Designing an antibody Fv against SpoVS

The target is stage V sporulation protein SpoVS from Bacillota: MSIQVLKVSGNSNINAVADTINKYVDEYGIVHIDAIGVKATYMTVKALIQAVEYLVSKGYRFNLRPYYVKVNTAGNDIQPISKTAIRWTLIAKGK

The starting binder, with its heavy (HC) and light (LC) chains each numbered sequentially: VH: QVQLVQSGAEVKKPGASVKVSCKASGYTFTDYAIHWVRQAPGQGLEWMGYIKPNDGNTKYNEKFKGKATMTSDTSASTAYMELSSLRSDDTAVYYCARAGKSSLAFAYWGQGTTVTVSS VL: DIVMTQSPSTLSASVGDRVTITCKASQSILYLVAWYQQKPGKAPKLLISDASNLQSGVPSRFSGSGSGTEFTLTISSLQPDDFATYFCQQYASSTDTFGQGTKLEIK

Predicted starting complex, target first:
């Protein structure tokens, strides 16, 4: 199964992030959300609260697990830059 | 390699129905939704909805609820879209599409099925 | 629904020109924009995903940029093969929407 990753930045709109999380969960039942740094992490947590409230209202059961991952960022194919992100994995099972 | 192969062109009269097929190959059919996109002659692209083959759940663009019915047959790796109560403004090319592995952008498209509705 | 407004609707240009096509979203869609090229009688071809990620096999003269509500597709030096219709698409919300298209014609 392909698992989609949503990247959140410090300037991301919280409602847009929450809506996208819900789209990915509705379409795939699972999504990874990545944030690097304090502001992006804060935005992600607020968006996840909104997304979880939506899932509860729809009767989903879910698991949400944060952990660290290494990700490649704004580098070229020859010299990628590796950074540590916080990843949330949200898995939702229908009713 | 991923392929989506659609059924052939259809000519229908107003009031009839049509069922377009989209046969998938080169990947695990149940891992991805199949989306449907329409394009009226000389017009832009309109997203119609998707079917999830793994559980049969659908999502429709509100514009096409009651017009389109999306189904799939997992044993045949085939998605279907049925259009009911056809009108002349249903004349269009209908595409099936699948997201890529790293984004929800449509990386794979069927060749399109032309449906012509004329009296 | 999120409205995607493309500009211009039609663009005339010569081989070698730099061309920019703009897409504006009616609300924030993060970076979740794709650009497609479509030639007559053919399915759309994905050029750019996630605002700026060039798809495999797409010439490097194509580039994308933007985030939030405003996005651009740039062709740095037009080639004859580039005369086509271009569409943006957002996939951030439950209903996907496309821009109305930009027809790029030979001047």
């Amino acid at each position: 199964m392909s698992i989609q990753v949503l990247k959140v930045s410090g300037n991301s709109n919280i409602n847009a992030v929450a809506d996208t999380i819900n789209k990915y969960v509705d379409e795939y039942g699972i999504v990874h959300i990545d944030a690097i740094g304090v502001k992006a992490t804060y935005m992600t947590v607020k968006a996840l609260i909104q997304a979880v409230e939506y899932l509860v209202s729809k009767g989903y059961r879910f698991n949400l697990r944060p952990y660290y991952v290494k990700v490649n960022t704004a580098g070229n194919d020859i010299q990628p830059i590796s950074k540590t992100a916080i990843r949330w994995t949200l898995i939702a099972k229908g009713k | 390699q991923v392929q989506l192969v659609q059924s052939g062109a259809e000519v229908k009269k107003p009031g009839a129905s049509v069922k377009v097929s989209c046969k998938a190959s080169g990947y695990t059919f149940t891992d991805y939704a199949i989306h449907w996109v329409r394009q009226a002659p000389g017009q832009g692209l309109e997203w119609m909805g998707y079917i999830k083959p793994n559980d049969g759940n659908t999502k429709y663009n509100e514009k096409f609820k009651g017009k389109a019915t999306m189904t799939s047959d997992t044993s045949a790796s085939t998605a279907y879209m049925e259009l009911s109560s056809l009108r002349s403004d249903d004349t269009a090319v209908y595409y099936c599409a699948r997201a890529g592995k790293s984004s929800l952008a449509f990386a794979y498209w069927g060749q399109g099925t032309t449906v012509t509705v004329s009296s | 629904d999120i409205v995607m407004t493309q500009s211009p609707s039609t663009l005339s240009a010569s081989v070698g020109d730099r061309v920019t096509i703009t897409c504006k979203a009616s609300q924030s869609i993060l970076y979740l924009v794709a650009w497609y090229q479509q030639k007559p009688g053919k399915a759309p071809k994905l050029l750019i995903s996630d605002a700026s990620n060039l798809q495999s096999g797409v010439p490097s003269r194509f580039s994308g940029s933007g985030s939030g509500t405003e996005f651009t597709l740039t062709i740095s030096s037009l080639q004859p093969d580039d005369f086509a219709t271009y569409f943006c698409q957002q996939y951030a919300s439950s209903t996907d929407t496309f821009g109305q298209g930009t027809k790029l014609e030979i001047k």

All structures and binding changes here come from computer predictions, not from measurements.

1. Would LC leucine 32 to glutamine be expected to raise or lower binding relative to the starting design? Result: Raise it, most likely. In CDR-L1, Leu32 rests against target Thr20. Glutamine keeps that contact and also reaches target Tyr24, packing against it and forming a hydrogen bond that leucine cannot make. This probably explains the gain, and the substitution is kept.

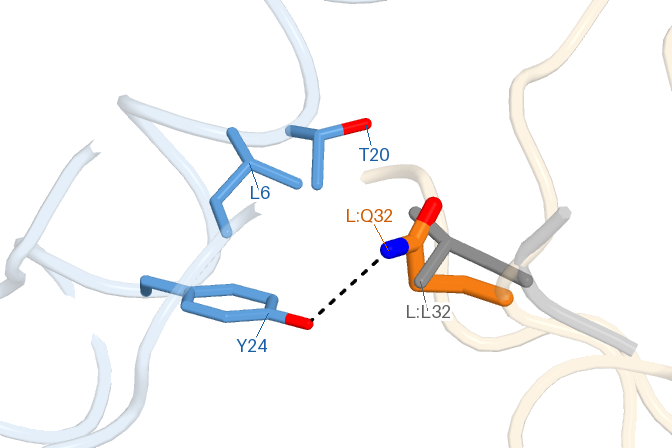
LC leucine 32 to glutamine, with the old side chain gray, the new one orange, and target Leu6, Thr20 and Tyr24 blue. Only one of the repeated predictions is pictured each time, with dashes for its possible hydrogen bonds; the text goes by what most predictions agree on, which may be fewer bonds.

2. Does HC serine 102 to methionine make a better binder than the best design so far? Result: No, it is predicted to be much poorer. Ser102, in CDR-H3, only grazes target Gln4, and with methionine no reliable complex emerges. There may be little room for a long side chain, so serine stays.

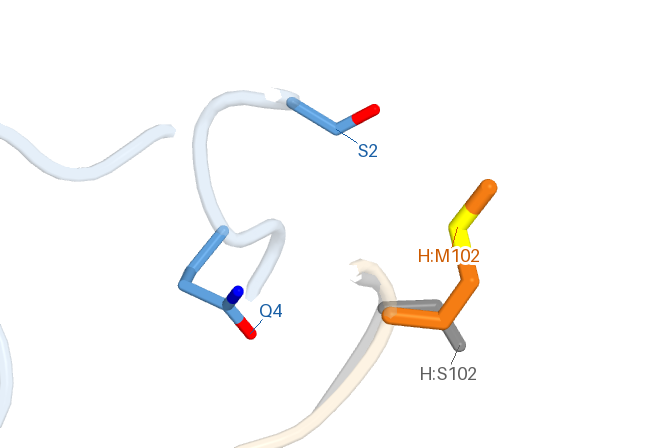
HC serine 102 to methionine, overlaid on the earlier pose, with target Ser2 and Gln4.

3. Is the HC leucine 104 to histidine mutant going to bind worse? Result: Yes, far worse, by prediction. Leu104, in CDR-H3, nestles among target Lys23, Tyr24, Glu27 and Tyr28, whereas the mutant cannot be placed with confidence. A rigid, polar ring may fit these tyrosines less well than an aliphatic chain.

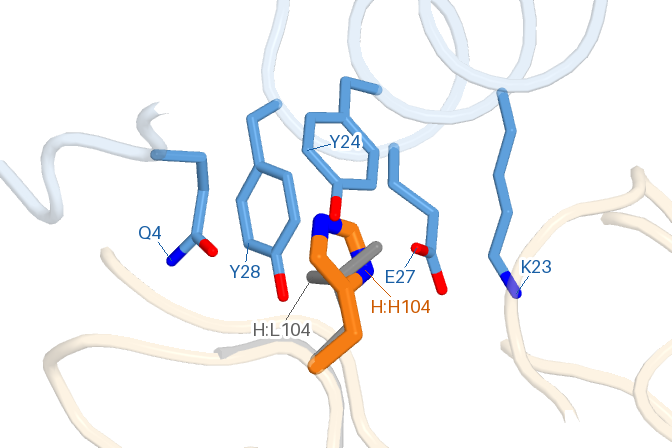
HC leucine 104 to histidine, with target Lys23, Tyr24, Glu27 and Tyr28.

4. Is LC aspartate 96 to glutamate predicted to raise or lower binding? Result: Most likely lower it, and sharply. Asp96, in CDR-L3, forms a salt bridge with target Lys23. Glutamate keeps the charge yet leaves the binding mode uncertain, suggesting that the bridge cannot accommodate an extra methylene.

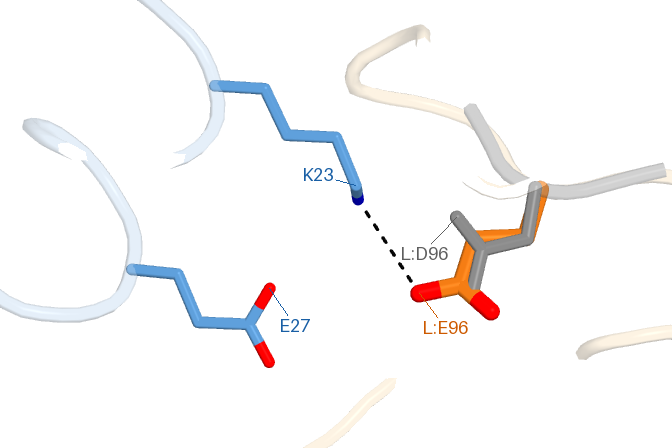
LC aspartate 96 to glutamate, with target Lys23 and Glu27.

5. Is the HC leucine 104 to valine version a better binder? Result: No, it is modelled as a far poorer one. No dependable structure replaces leucine's packing against the target helix. Valine is also hydrophobic, but it may be too short to reach target Tyr24 and Tyr28.

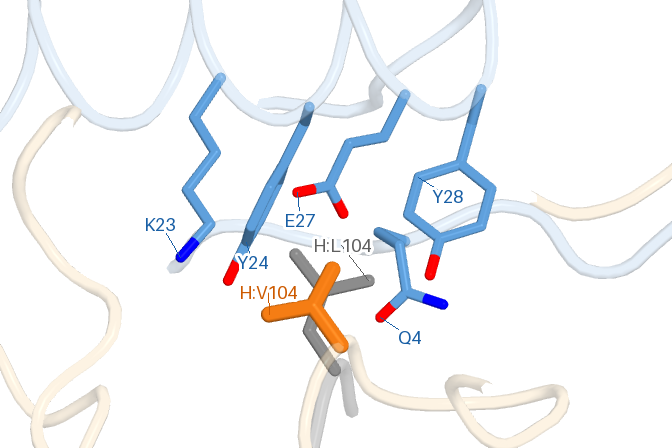
HC leucine 104 to valine, with target Lys23, Tyr24, Glu27 and Tyr28.

6. Is LC serine 28 to tyrosine, together with LC leucine 30 to aspartate, expected to weaken binding? Result: Yes, a large loss is predicted. In CDR-L1, Ser28 touches target Asn13, and Leu30 lies against target Ser12 and Val17. The mutant has no convincing fit. A charge beside the valine could be costly, but neither substitution is tested alone.

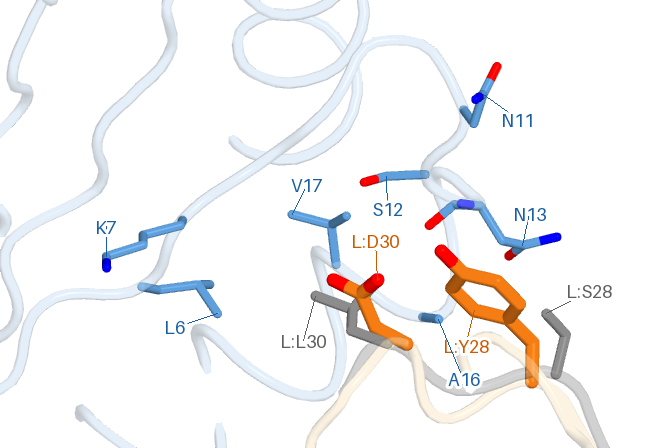
LC serine 28 to tyrosine and leucine 30 to aspartate, overlaid on the earlier pose, with target Ser12, Asn13 and Val17.

7. Would HC alanine 33 to asparagine be expected to raise or lower binding? Result: Raise it, most likely. Ala33, in CDR-H1, simply touches target Glu27. Asparagine hydrogen-bonds to that residue's backbone and meets target Tyr28 through packing and a backbone hydrogen bond, while HC Tyr32 gains contact with target Ser2. A small amide seems well suited to this helix end, and it is carried forward.

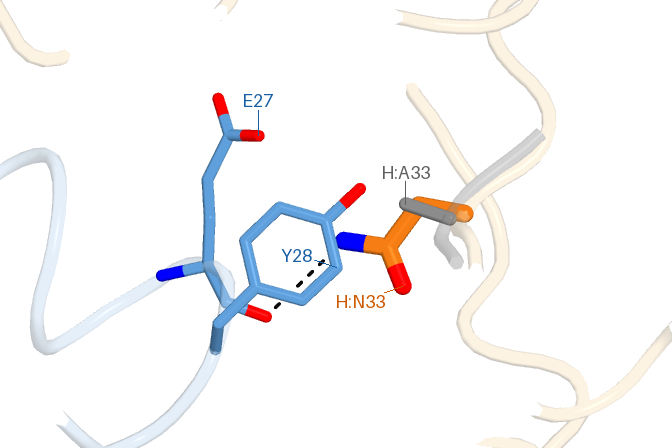
HC alanine 33 to asparagine, with target Glu27 and Tyr28.

8. Does LC serine 93 to glutamate improve on the best design so far? Result: No, predicted binding is much poorer. Ser93, in CDR-L3, shares a backbone hydrogen bond with target Lys23, while the mutant's placement is unclear. Extra bulk, or repulsion from target Asp19, may be responsible.

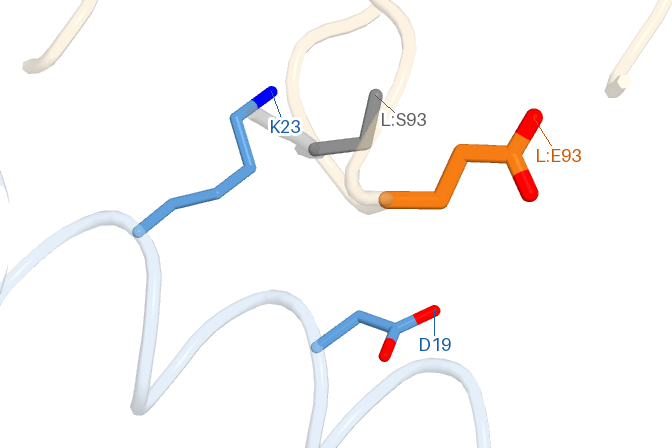
LC serine 93 to glutamate, with target Asp19 and Lys23.

9. Is the HC serine 102 to tyrosine mutant going to bind worse? Result: Yes, far worse in the model. Where serine brushes target Gln4, tyrosine only skims target Ser2 and Gln4. Meanwhile HC Asn33 loses its hydrogen bonds to the target, and HC Tyr32 leaves target Ser2. The ring appears to disturb nearby contacts while adding little.

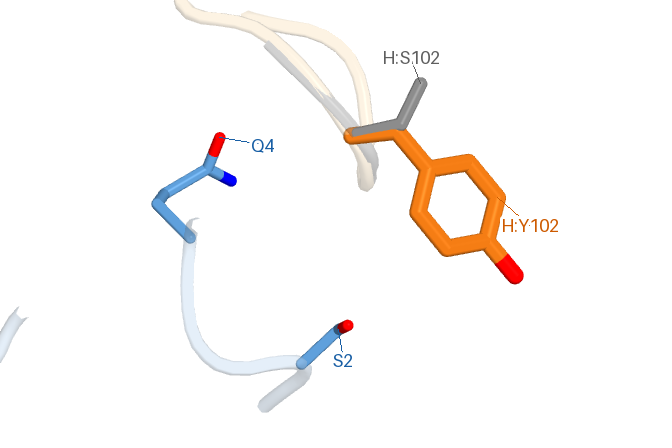
HC serine 102 to tyrosine, with target Ser2 and Gln4.

10. Is LC serine 93 to tyrosine expected to raise or lower binding? Result: Lower it greatly, the model suggests. The backbone bond with target Lys23 survives, and the ring adds contact with target Ala16. However, HC Asn33 trades its backbone-mediated bonds with target Glu27 and Tyr28 for other Glu27 contacts, and HC Tyr32 shifts from target Ser2 to Tyr28. Bulk here may unsettle the wider interface.

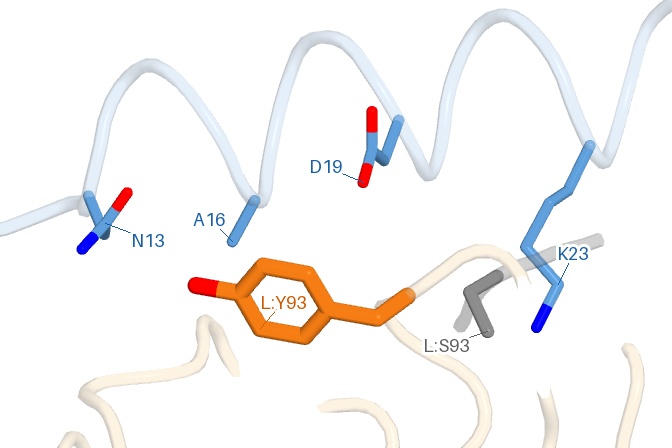
LC serine 93 to tyrosine, with target Ala16, Asp19 and Lys23.

11. Do HC tyrosine 50 to tryptophan and LC tyrosine 31 to phenylalanine together make a better binder? Result: No, a much poorer one is predicted, with no trustworthy structure. HC Tyr50, in CDR-H2, leans on target Glu27, and LC Tyr31 hydrogen-bonds to the backbone of target Lys7. The larger ring, the missing hydroxyl or both could be at fault.

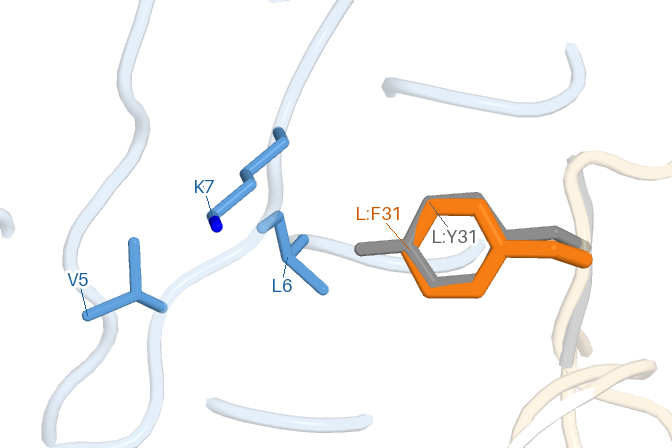
LC tyrosine 31 to phenylalanine, with target Val5, Leu6 and Lys7.

12. Is HC asparagine 33 to tyrosine expected to weaken binding? Result: Yes, severely, by prediction. Asparagine's bonds with target Glu27 and Tyr28 give way to an uncertain arrangement. A site that accepts alanine and asparagine is probably too tight for a ring.

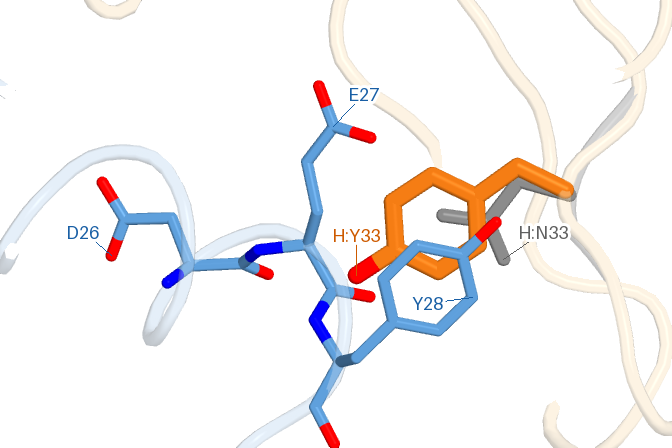
HC asparagine 33 to tyrosine, overlaid on the earlier pose, with target Asp26, Glu27 and Tyr28.

13. Would HC asparagine 33 to tyrosine plus HC lysine 101 to methionine be predicted to raise or lower binding? Result: Most likely lower it, by a wide margin. Lys101, in CDR-H3, makes backbone hydrogen bonds with target Ser2 and Gln4, and the mutant cannot be positioned reliably. HC Tyr33 is damaging by itself, so methionine's effect remains unknown.

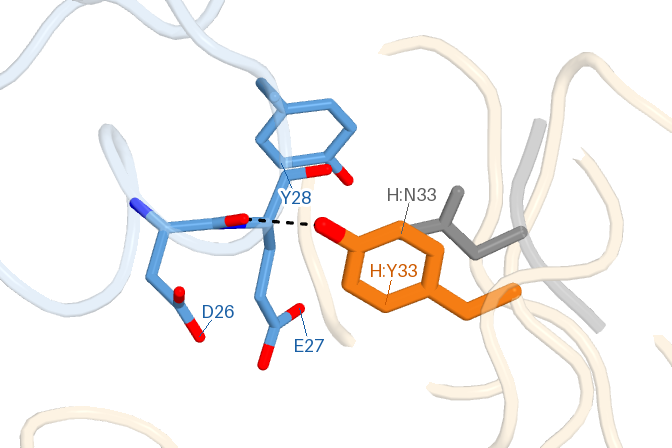
HC asparagine 33 to tyrosine, with target Asp26, Glu27 and Tyr28.

14. Is the version with HC asparagine 33 to phenylalanine and HC serine 102 to threonine a better binder? Result: No, it is computed to be far poorer and lacks a clear binding mode. Phenylalanine cannot reproduce the amide's bond to target Glu27, and threonine adds a branch near target Gln4. Their effects cannot be separated.

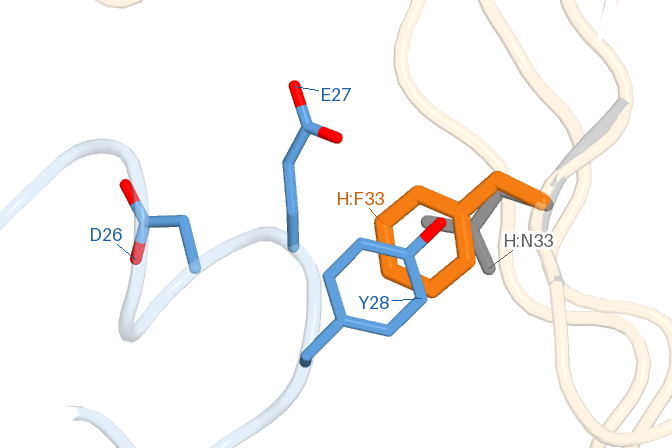
HC asparagine 33 to phenylalanine, overlaid on the earlier pose, with target Asp26, Glu27 and Tyr28.

15. Is the HC lysine 52 to arginine mutant going to bind worse? Result: Yes, worse, as modelled. Lys52, in CDR-H2, hydrogen-bonds to the backbones of target Asp26 and Glu27, but arginine holds only Asp26. Backbone bonds from HC Asn33 to target Tyr28 and HC Lys101 to target Gln4 also disappear. Lysine's compact tip may suit the helix end better.

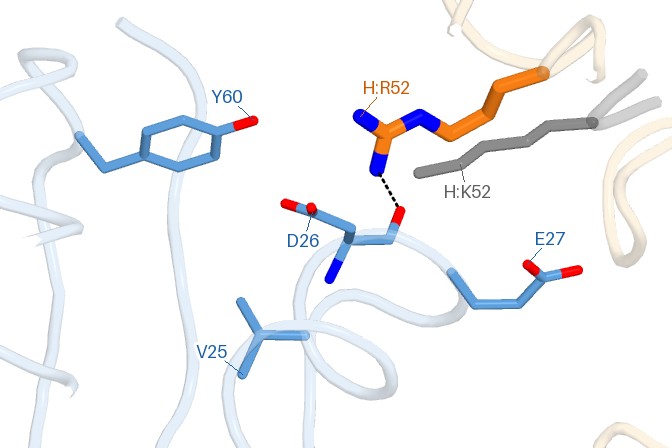
HC lysine 52 to arginine, with target Asp26 and Glu27.

16. Would LC isoleucine 29 to aspartate be expected to raise or lower binding? Result: Lower it steeply, in all likelihood. Ile29 hardly reaches target Ala16, so contacts do not explain why the mutant finds no credible fit. The hydrophobic side chain may instead support the shape of CDR-L1.

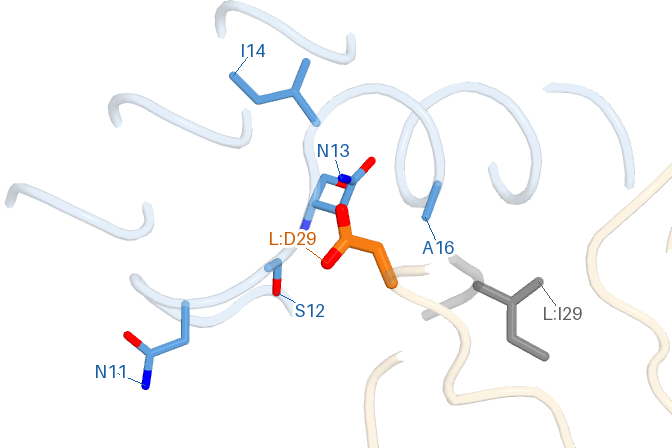
LC isoleucine 29 to aspartate, overlaid on the earlier pose, with target Asn13 and Ala16.

17. Do HC lysine 101 to glutamine and LC glutamine 32 to leucine improve on the best design so far? Result: No, predicted binding is poorer. HC Gln101 lacks the backbone bonds with target Ser2 and Gln4, and LC Leu32 touches target Leu6 and Thr20 but loses Tyr24. HC Asn33 and Lys52 also shed contacts. Mutant 1 suggests that leucine contributes to the loss.

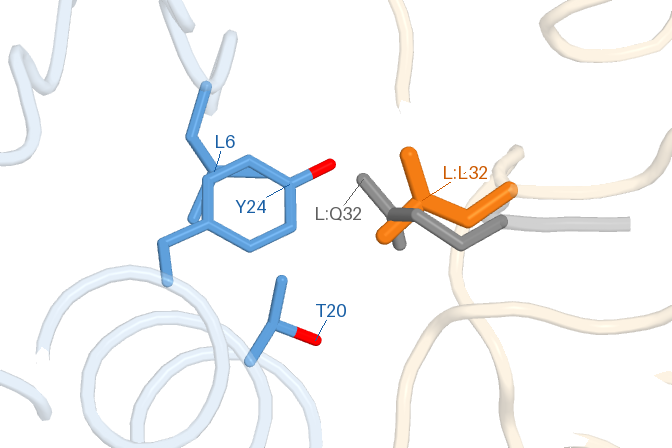
LC glutamine 32 to leucine, with target Leu6, Thr20 and Tyr24.

18. Is HC leucine 104 to methionine, together with LC isoleucine 29 to valine, expected to weaken binding? Result: No, better binding is predicted. HC Met104 keeps target Gln4, Tyr24 and Tyr28, exchanges Lys23 for Ser2, and adds a backbone bond with Gln4. HC Asp31 and Gly100 gain backbone bonds with target Met1 and Ser2, respectively, while HC Lys101 and Ser103 lose theirs with Gln4. LC Val29 makes no lasting target contact. Methionine's flexibility may help, but neither substitution is isolated. Both are kept.

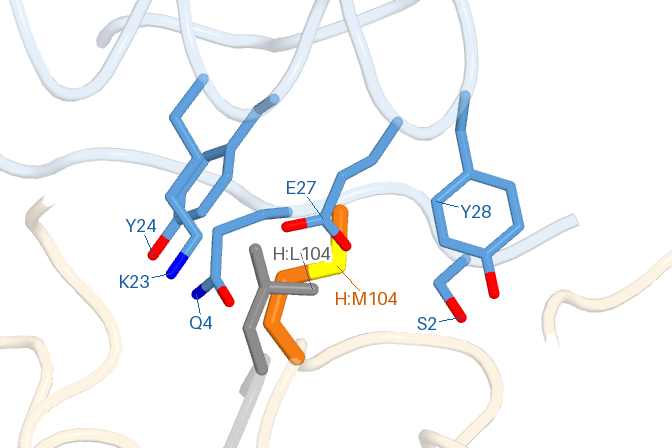
HC leucine 104 to methionine, with target Ser2, Gln4, Tyr24 and Tyr28.

The best design overall combines HC Asn33 and Met104 with LC Val29 and Gln32, and is predicted to bind far better than the start.

Its sequence: VH: QVQLVQSGAEVKKPGASVKVSCKASGYTFTDYNIHWVRQAPGQGLEWMGYIKPNDGNTKYNEKFKGKATMTSDTSASTAYMELSSLRSDDTAVYYCARAGKSSMAFAYWGQGTTVTVSS VL: DIVMTQSPSTLSASVGDRVTITCKASQSVLYQVAWYQQKPGKAPKLLISDASNLQSGVPSRFSGSGSGTEFTLTISSLQPDDFATYFCQQYASSTDTFGQGTKLEIK

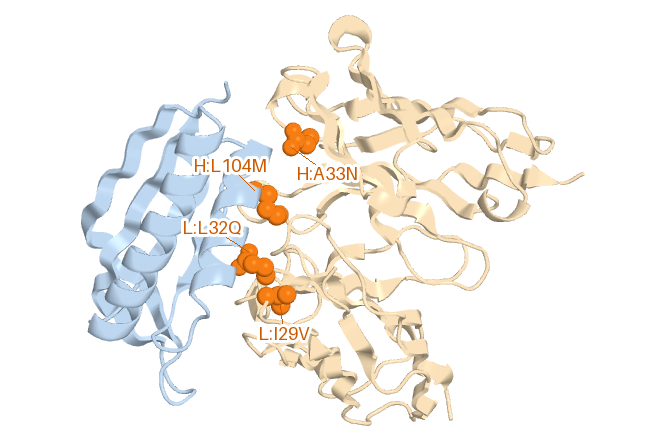
The final complex, with the target pale blue, the binder pale orange and side chains that differ from the start as orange spheres.

The predictions favor a binder that grips both the target's N-terminal stretch and its helix ending at Tyr28. Along that helix, they prefer glutamine at LC 32 to bond with target Tyr24, aspartate at LC 96 to pair with target Lys23, and a long, nonpolar side chain at HC 104 against the target tyrosines. At the helix end, they favor asparagine at HC 33 and lysine at HC 52 as hydrogen-bond donors to the target backbone.

They also favor keeping serine at HC 102 and LC 93 and a hydrophobic residue at LC 29, while avoiding aromatic rings at HC 33 and histidine or valine at HC 104. Matching charge is not enough, since glutamate at LC 96 and arginine at HC 52 both lower predicted binding.